# Antibody Fv designs against the RimO TRAM domain

The target is the TRAM domain of RimO, the ribosomal protein uS12 methylthiotransferase, from Rhodopseudomonas palustris. The site spans several strands and their adjoining loops, mixing charged side chains with exposed aromatics and a stretch of small residues.

Target sequence: KRKVGTRQQVIIDEAGPNGAKGRSKADAPQIDGHVYLSSRRPLRVGELVTAKIDRADAYDLHGTVAG

Starting Fv: VH: EVQLVESGGGLVQPGGSLRLSCAASGFTLSKGLTNWVRQAPGKGLEWVGEISATRFGSTTHYAESVKGRFTISRDDSKNSLYLQMNSLKTEDTAVYYCARLGGGRGSSGGPTYGKAPWGQGTTVTVSS VL: DIVMTQTPLSLSVTPGQPASISCKSSQSRVGFFASKFLNWVLQKPGQSPQRLIYEASNRDSGVPDRFSGSGSGTDFTLKISRVEAEDVGVYYCMQLFRLPTFGQGTKLEIK

The predicted pose of the binder on its target:
Amino acid sequence: KRKVGTRQQVIIDEAGPNGAKGRSKADAPQIDGHVYLSSRRPLRVGELVTAKIDRADAYDLHGTVAG
Amino acid sequence: EVQLVESGGGLVQPGGSLRLSCAASGFTLSKGLTNWVRQAPGKGLEWVGEISATRFGSTTHYAESVKGRFTISRDDSKNSLYLQMNSLKTEDTAVYYCARLGGGRGSSGGPTYGKAPWGQGTTVTVSS
Amino acid sequence: DIVMTQTPLSLSVTPGQPASISCKSSQSRVGFFASKFLNWVLQKPGQSPQRLIYEASNRDSGVPDRFSGSGSGTDFTLKISRVEAEDVGVYYCMQLFRLPTFGQGTKLEIK
Repeated sequence: KRKVGTRQQVIIDEAGPNGAKGRSKADAPQIDGHVYLSSRRPLRVGELVTAKIDRADAYDLHGTVAG
Repeated sequence: EVQLVESGGGLVQPGGSLRLSCAASGFTLSKGLTNWVRQAPGKGLEWVGEISATRFGSTTHYAESVKGRFTISRDDSKNSLYLQMNSLKTEDTAVYYCARLGGGRGSSGGPTYGKAPWGQGTTVTVSS
Repeated sequence: DIVMTQTPLSLSVTPGQPASISCKSSQSRVGFFASKFLNWVLQKPGQSPQRLIYEASNRDSGVPDRFSGSGSGTDFTLKISRVEAEDVGVYYCMQLFRLPTFGQGTKLEIK
């Protein structure tokens, strides 16, 4: 289940001016960790984005919105 | 009781190699993110690198200052973390710590469940 | 890499007086969740570093309530309401939202 270095579809759960927290589309809600994203553009809750996963910690992934 | 203990430090000449070990007890290294951090004499803390949990592929990342020279690995059967240091330079002289820095589920994943342990450090001196 | 800048780098405080340490991040693009990944670490003389504050404002176990952290975005502050002799050491902020980086450290001494 290696995800670092891959692109993932992420559903946005919380959004701010240049970042967001979401979950991978491939994972069921409540079962896996969160994906913390940086973005050059504002994101909206419920938006589906493609993100490159840059790093993993114990439970969560970190990435950057593509495009 | 969670604990990290480093070993393997010593005196080495420039261009030499050294392997540091970090033994973990009270928790499983392969289930979380573990870091090497160093501190040169009289200086501040500098992150060296990390290795992610097995479920994330045990992916490693390194500070630019050591990339290509240092390699982090983990032996799950011994619950131990290693830092292989090659092509050592005098500026690599430091106390080396293994640590859980917190990262994860909004800083609450892994060690942040209640613990973010640091070892006591092992000293590496690179000198002619 | 994200640069964490601490001010002041050295602080000498009369016991019982307050102290304040600022930590500023060079990276604004993760500001919404920056506080979730901002920790403070204390290294007492002759000891290994230890986490003091996590997620910008939460005290680690055993940390006295005279320590408080605050901030968001790029600006974070650690305050000690009444400095005691046991508080001497070097304080580092660090960020974990990208590859980890530490501030330069702030040495706290008793006057």

All structures and outcomes here come from computer prediction, not laboratory measurement. Numbering is sequential along each chain. Binder residues are marked heavy or light, and unmarked residues belong to the target.

At the start, heavy E50 forms a salt bridge with target R55, and heavy F56 lies against A56, Y59 and L61. Light F32, F33 and F37 cover the surface around A15, A20 and Y36. Each design is compared with the baseline, meaning the best design so far.

1. Heavy E50N and R55W with light F33L and L96W score below the baseline. The swaps remove the acid that pairs with target R55 and the ring that rests on A20, K21 and Y36. Either loss could matter, but no reliable pose emerges to show what replaces them.

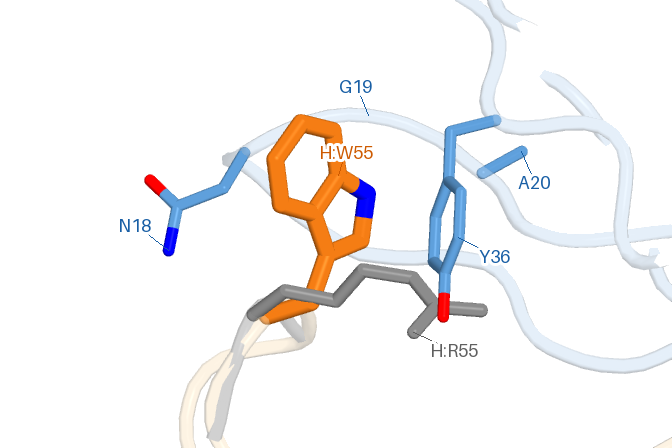
Heavy R55W is shown with target N18, G19, A20 and Y36 in blue, the old side chain in gray and the new in orange, with the old binder laid onto the new pose. In every panel, a dashed line is a polar contact in that particular model; only those that persist from model to model count as bonds in the text.

2. Heavy F56L, G103P and G104T with light L96K probably score below the baseline. Leucine offers less surface than the phenylalanine that met A56, Y59 and L61, and CDR-H3 loses two flexible glycines. The binder's placement is too uncertain to single out a cause.

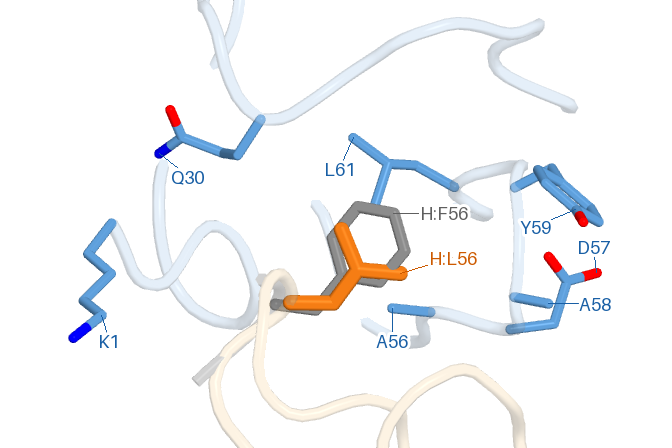
Heavy F56L is shown with target A56, Y59 and L61.

3. The design with heavy L33Y, G104N and R105K and light R29T scores far below the baseline. Previously, heavy L33 touched D57, heavy R105 lay against Y59 and D60, and light R29 sat by R40. Without a dependable new pose, the contacts do not explain the drop.

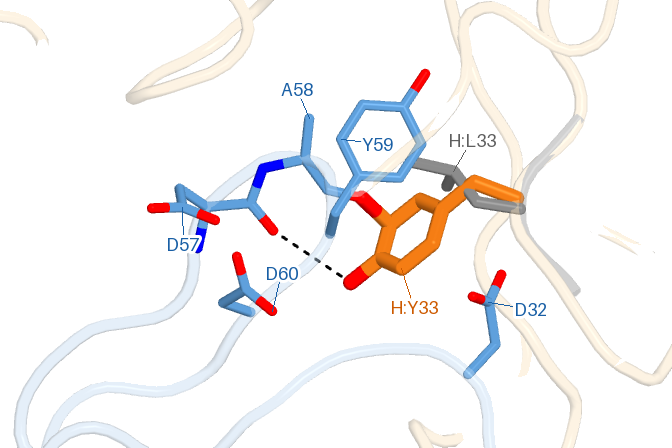
Heavy L33Y is shown with target D57, A58 and Y59, with the old binder overlaid on the new pose.

4. Heavy L33V and G110N with light R29H and F33P score about level with the baseline. Valine keeps the contact with D57. Histidine replaces a positive charge close to R40, touches N18 and hydrogen bonds to the S39 backbone, while proline gives up the phenylalanine's packing. Gains and losses may cancel.

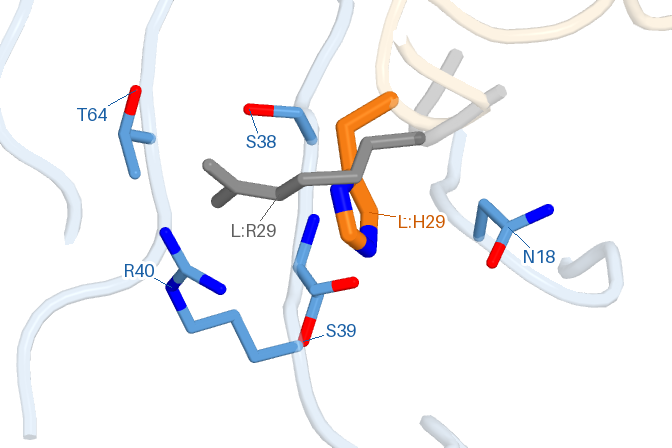
Light R29H is shown with target N18, S39 and R40.

5. Combining heavy G32M, E50D and T59W with light F97L puts the score below the baseline. Aspartate keeps the charge of heavy E50 but may be too short to pair well with target R55, and tryptophan adds bulk where threonine met V4. Both explanations are tentative, since the pose is unresolved.

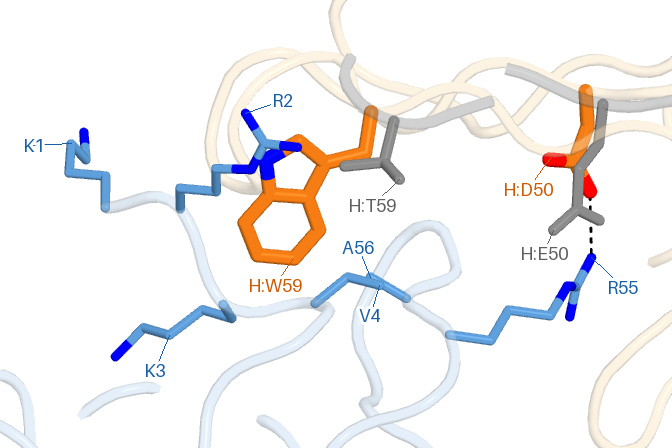
Heavy T59W and E50D are shown with target R2, V4 and R55.

6. Heavy G57Q alone leaves the score essentially unchanged. Glutamine packs against R2, which glycine only grazed. Meanwhile, contact with Y59 shifts toward heavy P111 and T112 as heavy R105 and Y113 stop packing on it. The rearrangement brings no clear net benefit.

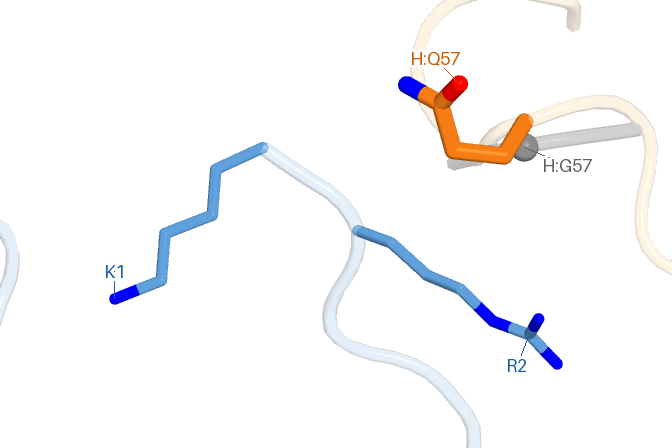
Heavy G57Q is shown with target K1 and R2.

7. Heavy G32M, G57E, T59E and G104H together score about the same as the baseline. The acids complement the target's basic first residues: heavy E57 hydrogen bonds to the K1 backbone, and heavy E59 adds a salt bridge with R2. Methionine packs against A58, and histidine bonds to Y36 and D60, where the glycines contributed little. These added contacts do not explain the flat result.

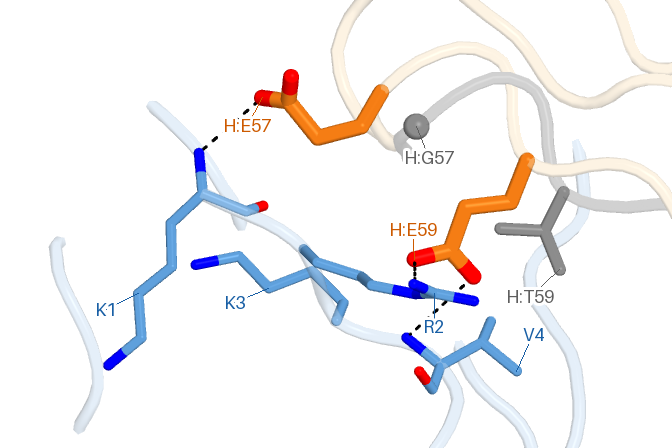
Heavy T59E and G57E are shown with target K1, R2, K3 and V4.

8. Light G31P scores far above the baseline. Glycine had no stable contact, whereas proline rests against N18 and S38. Its neighbours engage too, with the light V30 backbone bonding to N18 and the light F32 backbone to that of P17. Proline restricts backbone rotation, so it plausibly holds CDR-L1 in a shape that fits this target loop. The swap is carried forward.

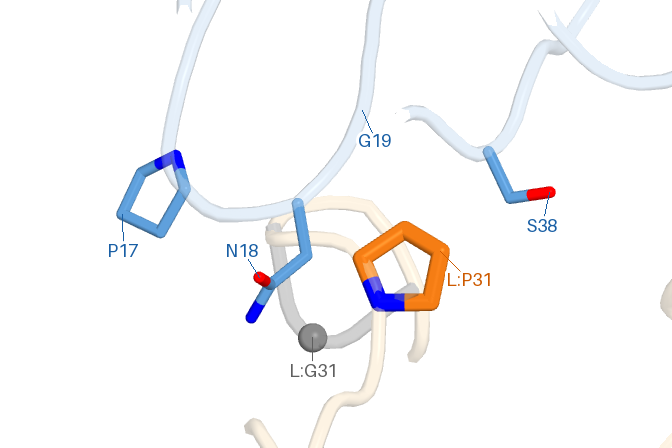
Light G31P is shown with target P17, N18 and S38.

9. Heavy G103P scores on a par with the new baseline. Proline adds packing against D57 and Y59 that glycine lacked, and heavy S107 bonds to K21 and H34. However, heavy R105 loses its salt bridge with D60 and its bond to the D32 backbone, and light R98 releases S38. This looks like an even trade, and the swap is not kept here.

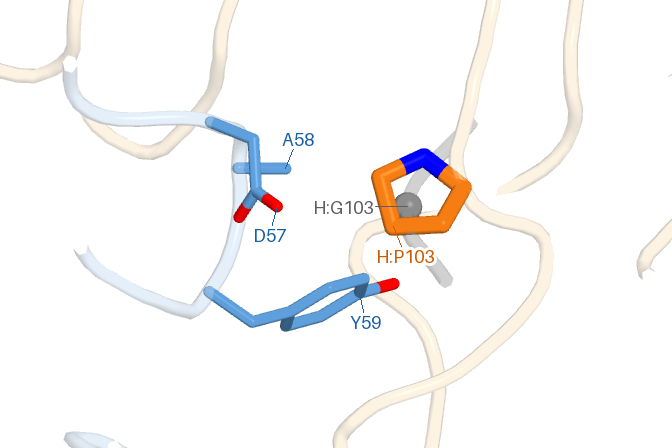
Heavy G103P is shown with target D57, A58 and Y59.

10. With heavy G57Q, G110R, G114D and K115E, the design scores slightly above the baseline. Glutamine packs against K1 and R2. Arginine, replacing a glycine with no lasting contact, reaches D32 and Y59 and bonds to the D32 backbone. The two acids make little or no contact. The arginine's reach may help, but its effect is not isolated. All four swaps are carried forward.

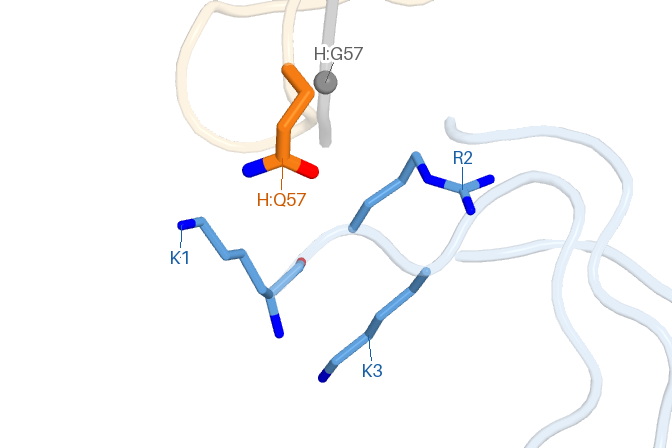
Heavy G57Q is shown with target K1, R2 and K3.

11. Heavy G103P and T112V with light L99G score slightly above the baseline. None of these positions had a stable contact before. Now proline meets D57 and Y59, valine packs against Y59 and bonds to it through its own backbone, and glycine just brushes target R55. Compact nonpolar side chains plausibly suit the tyrosine ring. Since the proline alone made no clear difference in design 9, the gain may depend on its companions or on the changed baseline. All three swaps are kept.

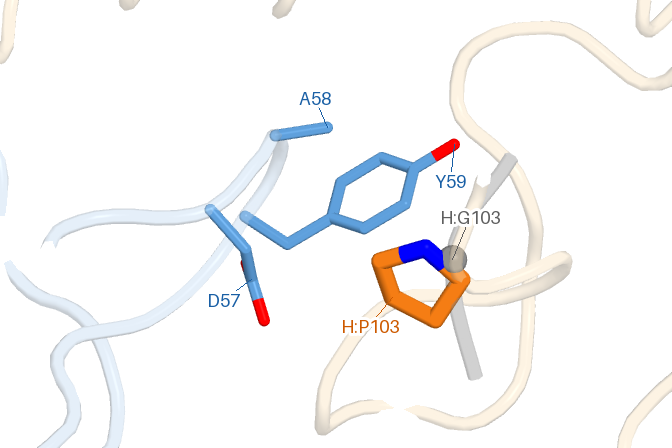
Heavy G103P is shown with target D57, A58 and Y59.

12. Heavy E50Y alone scores far below the baseline. Tyrosine cannot make glutamate's salt bridge with target R55, and the binder no longer has a well-defined pose. Together with the asparagine and aspartate of designs 1 and 5, this suggests that the position needs both negative charge and glutamate's length, although tyrosine's bulk may also hurt.

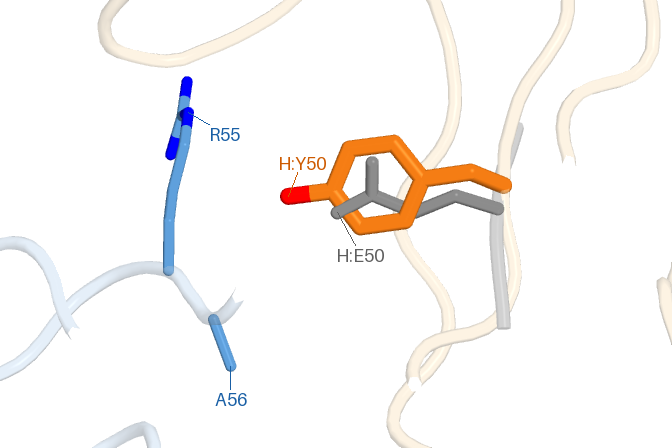
Heavy E50Y is shown with target R55 and A56.

13. Heavy G106Y scores about even with the baseline. Tyrosine turns glancing contacts with Y59 and D60 into packing and adds a hydrogen bond to D60. Elsewhere, heavy L33 loses A58, heavy T59 loses V4 and heavy P103 loses D57. The ring seems to fit at the expense of other contacts, and the baseline stands.

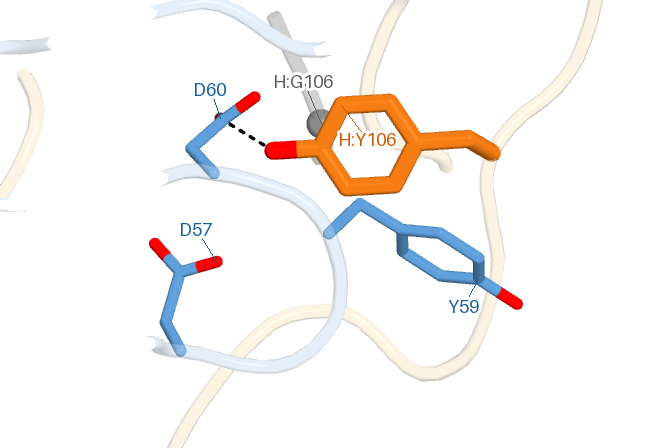
Heavy G106Y is shown with target D57, Y59 and D60, with the old binder overlaid on the new pose.

14. Heavy P103S with light V30T, F32K and F37I scores far below the baseline. The binder adopts a different pose. Light F32 had covered E14 through P17 as well as G19 and A20, whereas the lysine ends up near the like-charged K25. The other three swapped residues move to R23, L48 and I11. Losing aromatic packing may unseat CDR-L1, though no swap can be blamed individually.

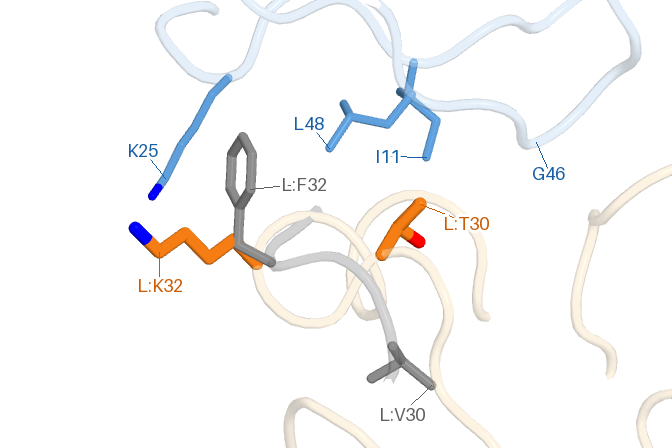
Light F32K and V30T are shown with target I11, K25 and L48, with the old binder overlaid on the new pose.

15. Heavy R55I, F56Y and V112R with light R98F take the score far below the baseline. Isoleucine cannot keep the hydrogen bond from heavy R55 to the Y59 backbone, and heavy R112 loses valine's hold on Y59. Light F98 gives up the salt bridge with D54 and the bonds to S38 and H62. Heavy Y56 still meets A56 and L61. The combined loss of polar contacts is a likely cause.

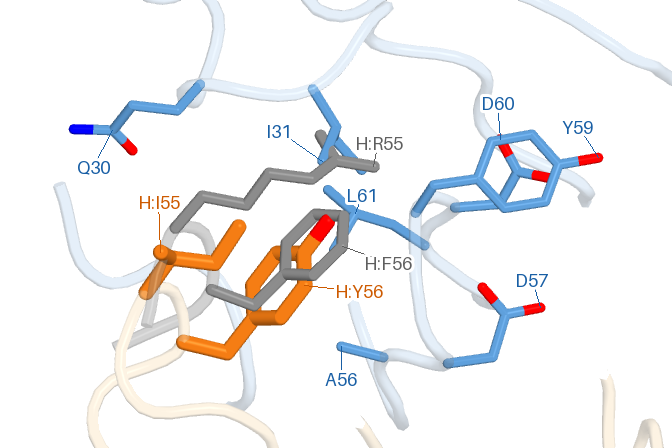
Heavy F56Y and R55I are shown with target I31, A56, Y59 and L61.

16. Heavy R55F with light R29L and F33Y scores far below the baseline. Nonpolar side chains replace two hydrogen-bonding arginines: heavy R55 reached the Y59 backbone, and light R29 reached N18 and the R40 backbone. Tyrosine adds a hydroxyl where light F33 lay against G19, A20, Y36 and L37. The lost bonds may matter, but there is no trustworthy pose to confirm it.

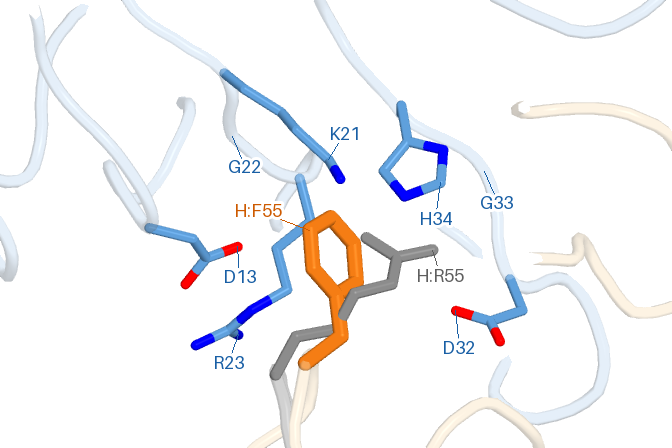
Heavy R55F is shown with target K21, R23, D32 and H34, with the old binder overlaid on the new pose.

The best overall is design 11, which scores far above the start and has a confidently predicted interface. It carries heavy G57Q, G103P, G110R, T112V, G114D and K115E, plus light G31P and L99G.

Final Fv: VH: EVQLVESGGGLVQPGGSLRLSCAASGFTLSKGLTNWVRQAPGKGLEWVGEISATRFQSTTHYAESVKGRFTISRDDSKNSLYLQMNSLKTEDTAVYYCARLGPGRGSSGRPVYDEAPWGQGTTVTVSS VL: DIVMTQTPLSLSVTPGQPASISCKSSQSRVPFFASKFLNWVLQKPGQSPQRLIYEASNRDSGVPDRFSGSGSGTDFTLKISRVEAEDVGVYYCMQLFRGPTFGQGTKLEIK

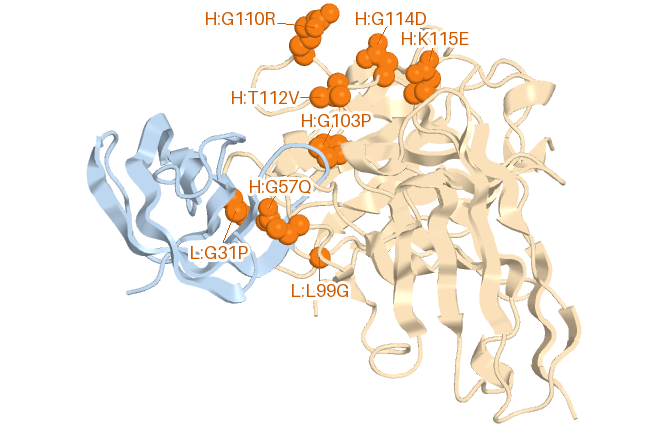
The final complex is shown with the target in pale blue, the binder in pale orange and the side chains that differ from the start as orange spheres.

The predictions favor, above all, a CDR-L1 that fits the target loop at P17 and N18. Light P31 gives the only large gain, and beside it light F32, F33 and F37 lay aromatic rings over small residues and Y36. They also favor glutamate at heavy 50, opposite target R55. Single swaps support both the proline and the glutamate.

Grouped swaps give weaker support for arginine at light 98 to pair with D54, arginine at heavy 55 to bond to the Y59 backbone, and nonpolar packing around Y59 from heavy F56, P103 and V112. The predictions argue against shortening or neutralizing heavy E50 and, less directly, against putting a positive charge at light 32 or making the bonded arginines hydrophobic. Extra contacts near K1, R2 or D60 are not enough in themselves to improve predicted binding.